Interviewer: What is the target, and where does the binder sit?

Designer: It is a dTTP/UTP pyrophosphatase from Clostridia. The site spans a helical face rich in charged residues and a neighbouring strand. All structures and binding effects here are computed predictions, not measurements.

Interviewer: The target sequence is: MRNIVLASSSPRRKDLLEQIKLPFEIIPSDIEENISELSGTPAKKAEQLSYQKARDVADKVQKGLILGADTIVVIDDEILGKPKDSEDAYNMLKKLSGKEHEVITGICLLDLDNKIELIQHETTFVKFIELDDEKIKAYIKSGEAFGKAGSYAAQGVGAIFVKGIKGCYSNIVGLPLNRLGNMLEKLNEKIIK

The starting minibinder, of 63 residues, is: MSGEELRQNPAYRRALQRARDFADRHGPGSRRSPEYFELWENIRLVASDILDEDDDDVIIFAG

Backbone model:
């Protein structure tokens, strides 16, 4: 298994790659993530951002296997990114309360060694319980909401907001591990064998 | 259907060349642009059509 260059500073994506024991190093991308300026479906926008992140890092390293990713939350045709501040986080959690939303991650693998490129996305449906204002404010005060699309973490305290899911759980965390494994196999990289 | 068959297809090679020409004209940073991604997406769509596969399953041979 080749060493993966993760084009992300996300602690959650780091933890997920460690969970499946992939050899990797982190080189954060430095791009402006203006998803509102992109065109197409939310899934295509997530794919494009994952590609832009991977390509930014590819310009720095010149070789190896680069992994880019971008996670968004979609509810009522609105894309929720990472909250800018506490007020933004509050508004996002109010929108998610008592409803079903989609978590979409774009994934890009750039194989600079073999000049192969692959981009896919994964969608998971998530249903929230009703959230009262005091629960929302306490959650935001904990600090867990920041740095996370939709202002919550399904692998942390935010797990208590999740009534149910349909699809890949690790996708909600920040990287759909089943899809990543399948993509790596297309590049003749196997996690188990 | 192998990457070798795809690389030999004229429509695929034309799509790939258009993306290369764009990058050559606009410099190395242009590959991060929305315009380049549209060209990249077109390569994937052409490959998907040639292979009769979903575009998500298609691998791009950029060399």
């Amino acid at each position: 298994m080749r060493n993966i260059v993760l084009a992300s500073s996300s602690p959650r994506r780091k933890d997920l790659l460690e969970q499946i024991k992939l050899p990797f190093e982190i080189i954060p991308s430095d791009i402006e993530e203006n998803i509102s300026e992109l065109s197409g479906t939310p899934a295509k926008k997530a794919e494009q951002l994952s590609y832009q992140k991977a390509r930014d890092v590819a310009d720095k390293v010149q070789k190896g296997l680069i992994l880019g990713a971008d996670t968004i939350v979609v509810i009522d045709d609105e894309i929720l990114g990472k909250p800018k501040d506490s007020e933004d986080a509050y508004n996002m959690l109010k929108k998610l309360s008592g409803k079903e939303h989609e978590v979409i991650t774009g994934i890009c693998l750039l194989d600079l060694d073999n000049k192969i490129e692959l981009i896919q996305h994964e969608t998971t449906f998530v249903k929230f319980i009703e959230l009262d204002d005091e629960k929302i404010k306490a959650y935001i005060k904990s600090g867990e909401a920041f740095g996370k699309a939709g202002s919550y973490a399904a692998q942390g305290v935010g797990a208590i907001f999740v009534k149910g899911i349909k699809g890949c759980y690790s996708n909600i965390v920040g990287l759909p591990l089943n899809r990543l494994g399948n993509m790596l196999e297309k590049l003749n990289e196997k996690i188990i064998k | 259907m192998s990457g070798e068959e795809l690389r030999q297809n004229p429509a695929y090679r034309r799509a790939l060349q258009r993306a290369r020409d764009f990058a050559d004209r606009h410099g190395p940073g242009s590959r991060r642009s929305p315009e380049y991604f549209e060209l990249w997406e077109n390569i994937r769509l052409v490959a998907s059509d040639i292979l009769d596969e979903d575009d998500d399953d298609v691998i791009i041979f950029a060399g």

Call the best design so far the parent. Is binding lost with the binder mutations Y36N+R44V+A62G?

Designer: Yes, predicted binding declines sharply. In the parent, Y36 rests on target Y51, R44 pairs with target E47 and hydrogen-bonds to the I119 backbone, and A62 lies against target E117. The mutant has no reliable placement, perhaps because it trims all these side chains together.

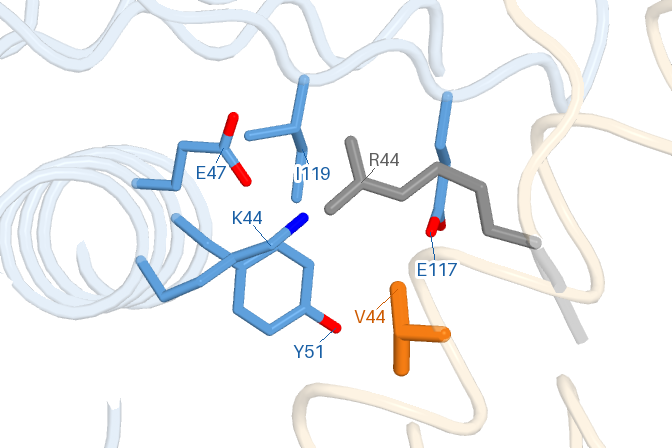
R44V overlaid on the parent's pose, with the old side chain gray, the new orange, and target residues including E47 and I119 blue. Dashes in these pictures mark polar contacts in a single prediction; the text goes by what most predictions agree on, which may be fewer bonds.

Interviewer: My colleague thinks I59L binds more poorly than the parent. Is that true?

Designer: No, it is predicted to bind more strongly, and becomes the parent. Leucine keeps the packing on target I116 and L118 but leaves K186. Binder D57 loses its backbone hydrogen bond to K186, while binder R32 gains a salt bridge to target D56. Leucine's branching may suit this hydrophobic patch better.

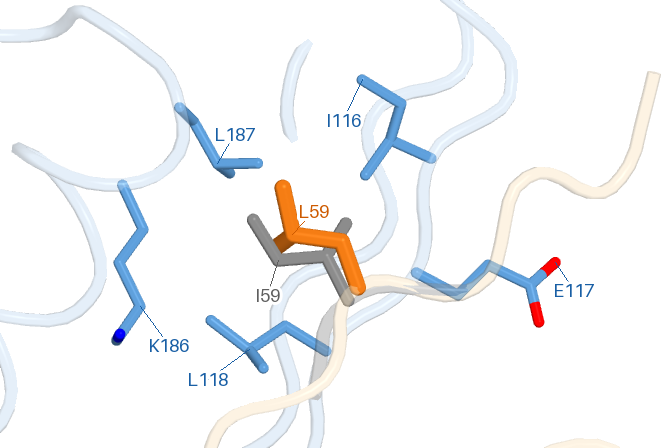
I59L beside target I116, L118 and K186.

Interviewer: Suppose D57E+I60V were present. Would this be a poorer binder?

Designer: No, a better one in the predictions, and both mutations stay. E57 keeps the salt bridge that D57 makes with target K186 and adds a backbone hydrogen bond. V60 holds target E117 as isoleucine does. Glutamate's reach may help, though neither mutation is tested alone.

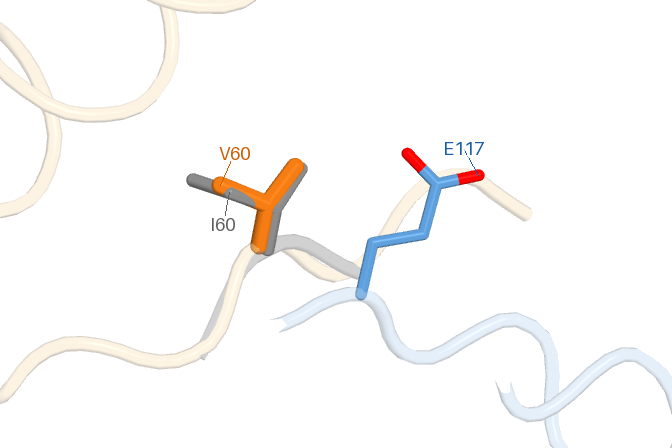
I60V beside target E117.

Interviewer: Is R7W+S33H+L59R an improvement over the parent?

Designer: No, it's a large predicted step backward, with no dependable binding mode. Parent R7 has no lasting target contact, and S33 only grazes target Q52. Replacing L59 puts a charge at hydrophobic target I116 and L118, a plausible but unproven cause.

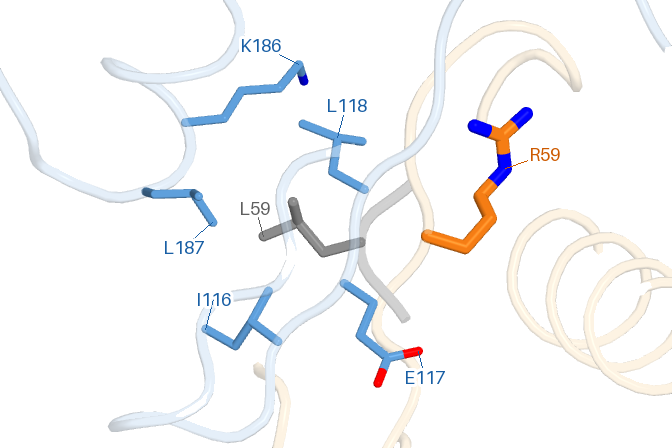
L59R overlaid on the parent's pose, near target I116 and L118.

Interviewer: Good or bad for binding: D56Q?

Designer: Good, by prediction, and it is carried forward. Glutamine keeps the backbone hydrogen bond to target Q120, packs against Q120 and H121, and hydrogen-bonds to both the backbone and side chain of H121. The longer, neutral amide seems to reach partners that aspartate cannot. Binder F37 also gains contact with target E47.

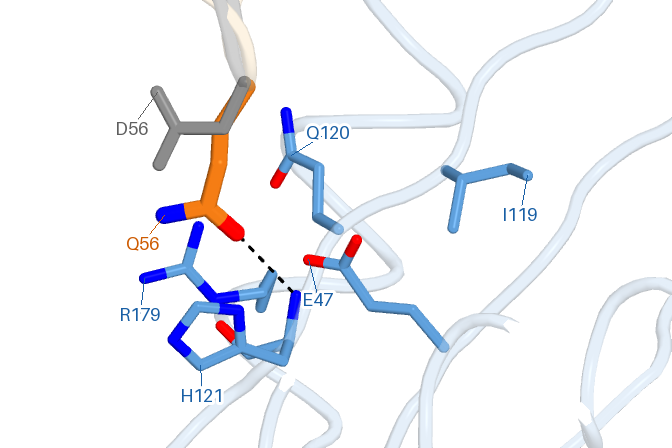
D56Q beside target Q120 and H121.

Interviewer: Is binding lost with F61Y+A62K+G63D?

Designer: No, predicted binding improves, making this the parent. Y61 still covers target I116. K62 keeps the backbone pairing with target K115 and the contact with E117, and now packs against K115 too. D63 adds a backbone hydrogen bond to K115, though binder F37 leaves target E47. The tail seems better fastened, but the credit belongs to the set.

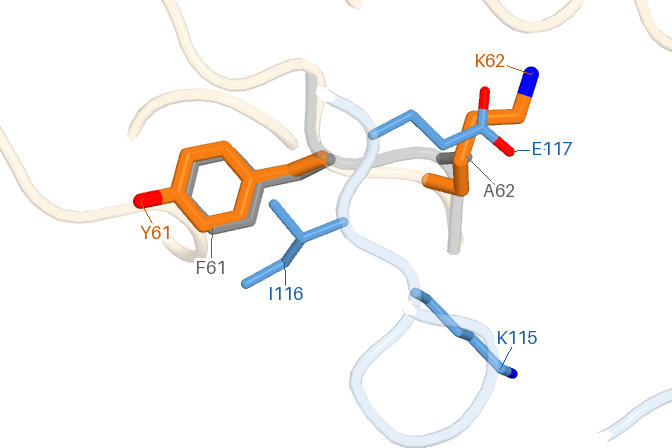
A62K and F61Y beside target K115, I116 and E117.

Interviewer: My colleague expects P28D+Q56D to weaken binding. Your opinion?

Designer: The predictions agree, by a wide margin, and yield no trustworthy complex. Q56D removes the amide that engages target H121. Yet earlier designs dock with aspartate there, so replacing P28, which merely brushes target D59, may also matter, perhaps by altering its helix.

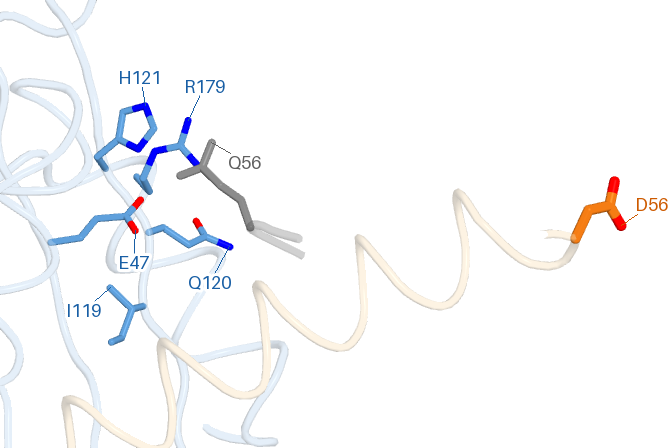
Q56D overlaid on the parent's pose, near target Q120 and H121.

Interviewer: Suppose F37S were present. Would the binder be poorer?

Designer: Yes, it is expected to be far poorer. The parent's ring lies across target Q48, Y51 and I119, bridging helix and strand. Small, polar serine probably cannot fill that space, and the mutant finds no convincing position.

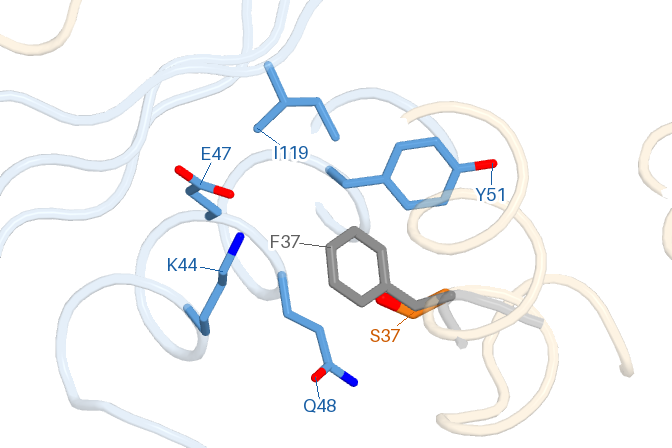
F37S overlaid on the parent's pose, near target Q48, Y51 and I119.

Interviewer: Does Y36G+L59F improve on the parent?

Designer: No, it's a big step back in modelled binding, and its placement is uncertain. Glycine removes the ring resting on target Y51 and may loosen the binder's helix. Phenylalanine may crowd target I116 and L118, where leucine fits. Either could be responsible.

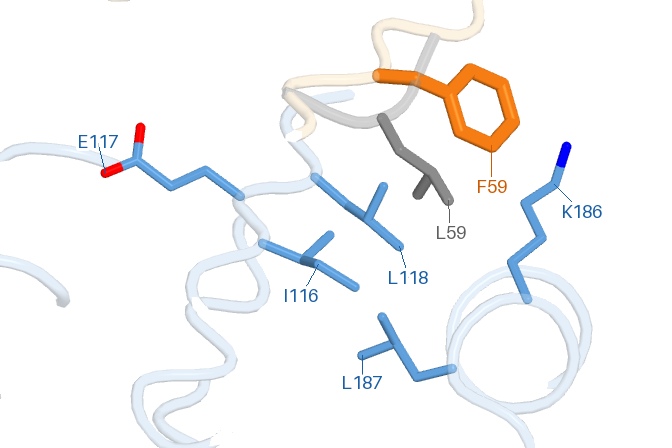
L59F beside target I116 and L118.

Interviewer: Good or bad for binding: D63Y?

Designer: Neither, as computed, so the parent stays. The backbone hydrogen bond to target K115 gives way to a glancing contact, suggesting that this terminal bond contributes little.

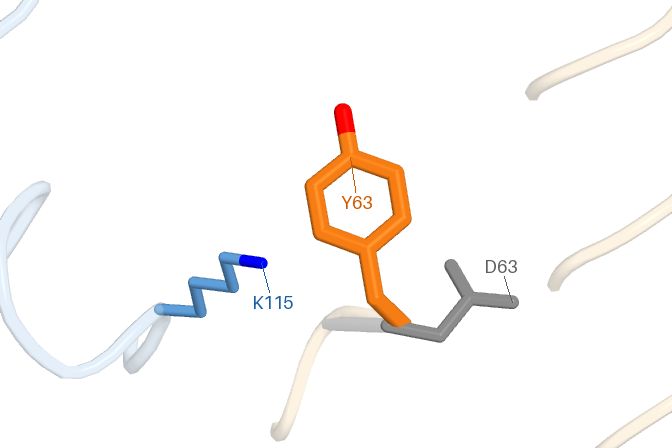
D63Y beside target K115.

Interviewer: Is binding lost with R44Y?

Designer: Yes, predicted binding falls steeply, leaving no clear docking position. Arginine supplies a salt bridge to target E47 and a hydrogen bond to the target's I119 backbone. Tyrosine lacks the charge, and its rigid ring probably cannot serve both partners.

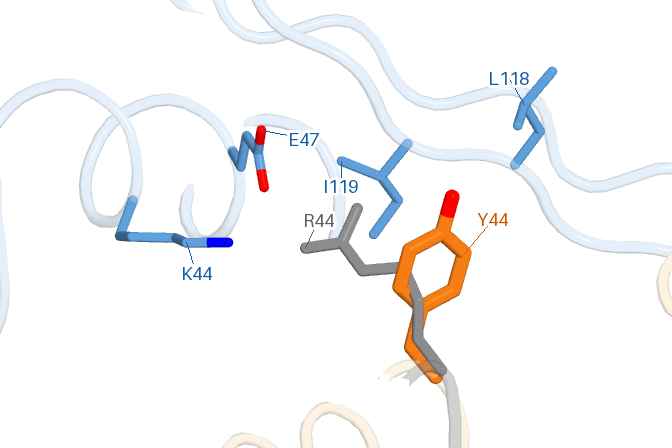
R44Y overlaid on the parent's pose, near target E47 and I119.

Interviewer: Is P34Q+F37Q+D63W a weaker binder, as my colleague suspects?

Designer: Yes, much weaker by prediction, with no settled fit. Parent P34 skims target L38, Q48 and Q52, and position 63 has already tolerated an aromatic residue. That points to losing F37's packing around target Y51, as with serine, although this mutant cannot separate the effects.

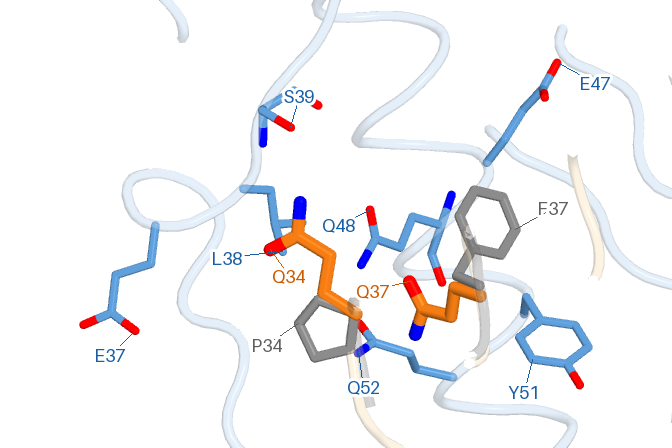
F37Q and P34Q overlaid on the parent's pose, near target L38, Q48, Y51 and Q52.

Interviewer: Suppose the binder carried S33Q. Would it be poorer?

Designer: Yes, far poorer in the model, and it cannot be placed reliably. S33 hardly meets target Q52, so the contacts don't explain this. Serine just before a helix often caps it, which is one possible reason.

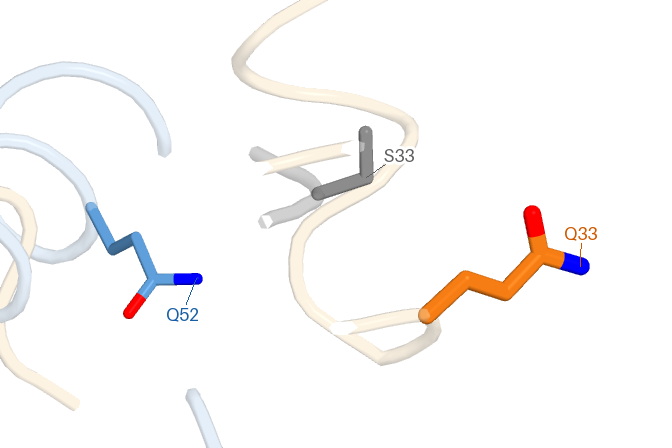
S33Q overlaid on the parent's pose, near target Q52.

Interviewer: Is E41K an improvement?

Designer: No, it's a major predicted setback. The salt bridge to target K44 dwindles to a faint touch, although binder F37 regains target E47. Facing one lysine with another probably brings repulsion.

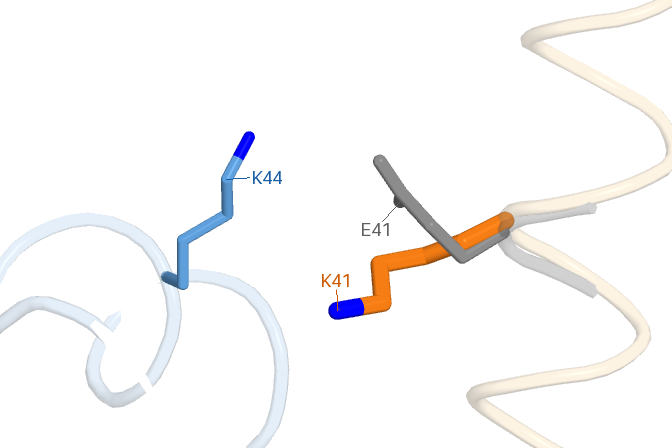
E41K beside target K44.

Interviewer: Good or bad for binding: R44P+V60L?

Designer: Very bad, the predictions say, with no credible bound arrangement. Proline removes arginine's links to target E47 and I119 and is likely to distort the binder's helix. V60 pairs with target E117 in the parent, and leucine's own effect there is unknown.

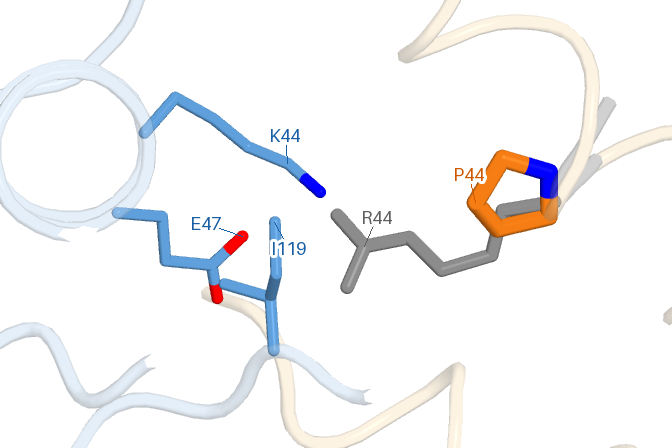
R44P overlaid on the parent's pose, near target K44, E47 and I119.

Interviewer: Is binding lost with R7K+E41L+D52G?

Designer: No, there is a predicted gain, and all three are kept. L41 packs against target K44, giving up the salt bridge but also removing a negative charge near target E47, which binder F37 touches again. A neutral side chain may avoid the repulsions that glutamate and lysine each meet here. Binder positions 7 and 52 make no stable target contact before or after, but could contribute through the fold.

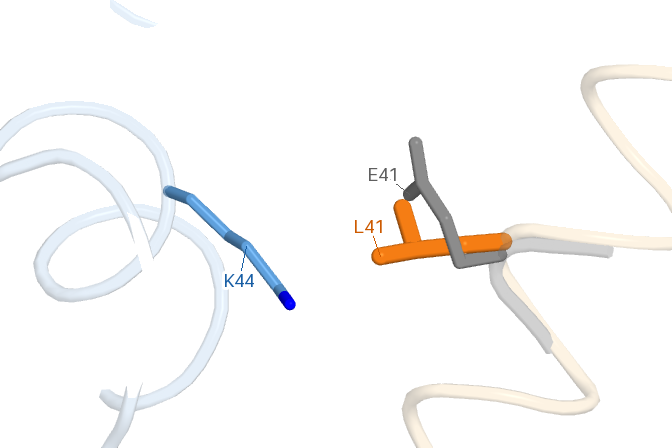
E41L beside target K44.

Interviewer: Which design is best overall?

Designer: That mutant, predicted to bind far better than the start, with a confidently modelled interface. It carries R7K+E41L+D52G+D56Q+D57E+I59L+I60V+F61Y+A62K+G63D.

Its sequence is: MSGEELKQNPAYRRALQRARDFADRHGPGSRRSPEYFELWLNIRLVASDILGEDDQEVLVYKD

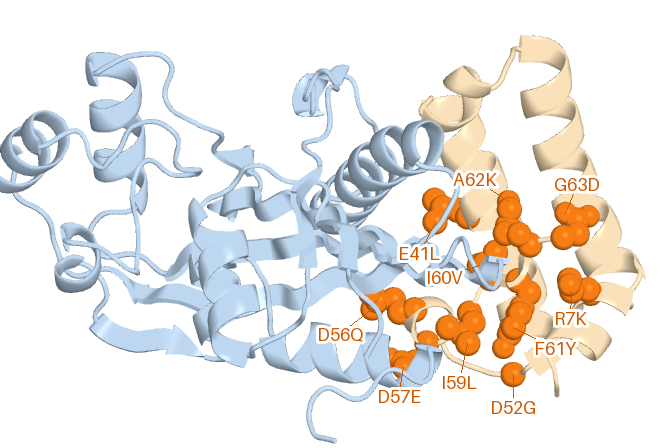
The final complex, with the target pale blue, the binder pale orange, and side chains that differ from the start as orange spheres.

Interviewer: What does this target want from a binder?

Designer: The predictions favor a helix presenting aromatic Y36, F37 and W40 around target Y51, with binder R44 reaching target E47 and I119. Among these, single mutations support F37 and R44 most directly. Nearby, binder R31 and R32 pair with target D59, and leucine at binder position 41 appears to suit target K44.

Along the target strand, they favor a binder glutamine at 56 for target H121, leucine at 59 for target I116 and L118, and backbone pairing from binder positions 60 and 62 to target E117 and K115. An acidic residue at binder position 57 meets target K186, while position 63 seems tolerant.

In the binder, they disfavor a small polar residue at 37, losing arginine at 44, lysine at 41, and glutamine in place of S33, even though that serine scarcely contacts the target.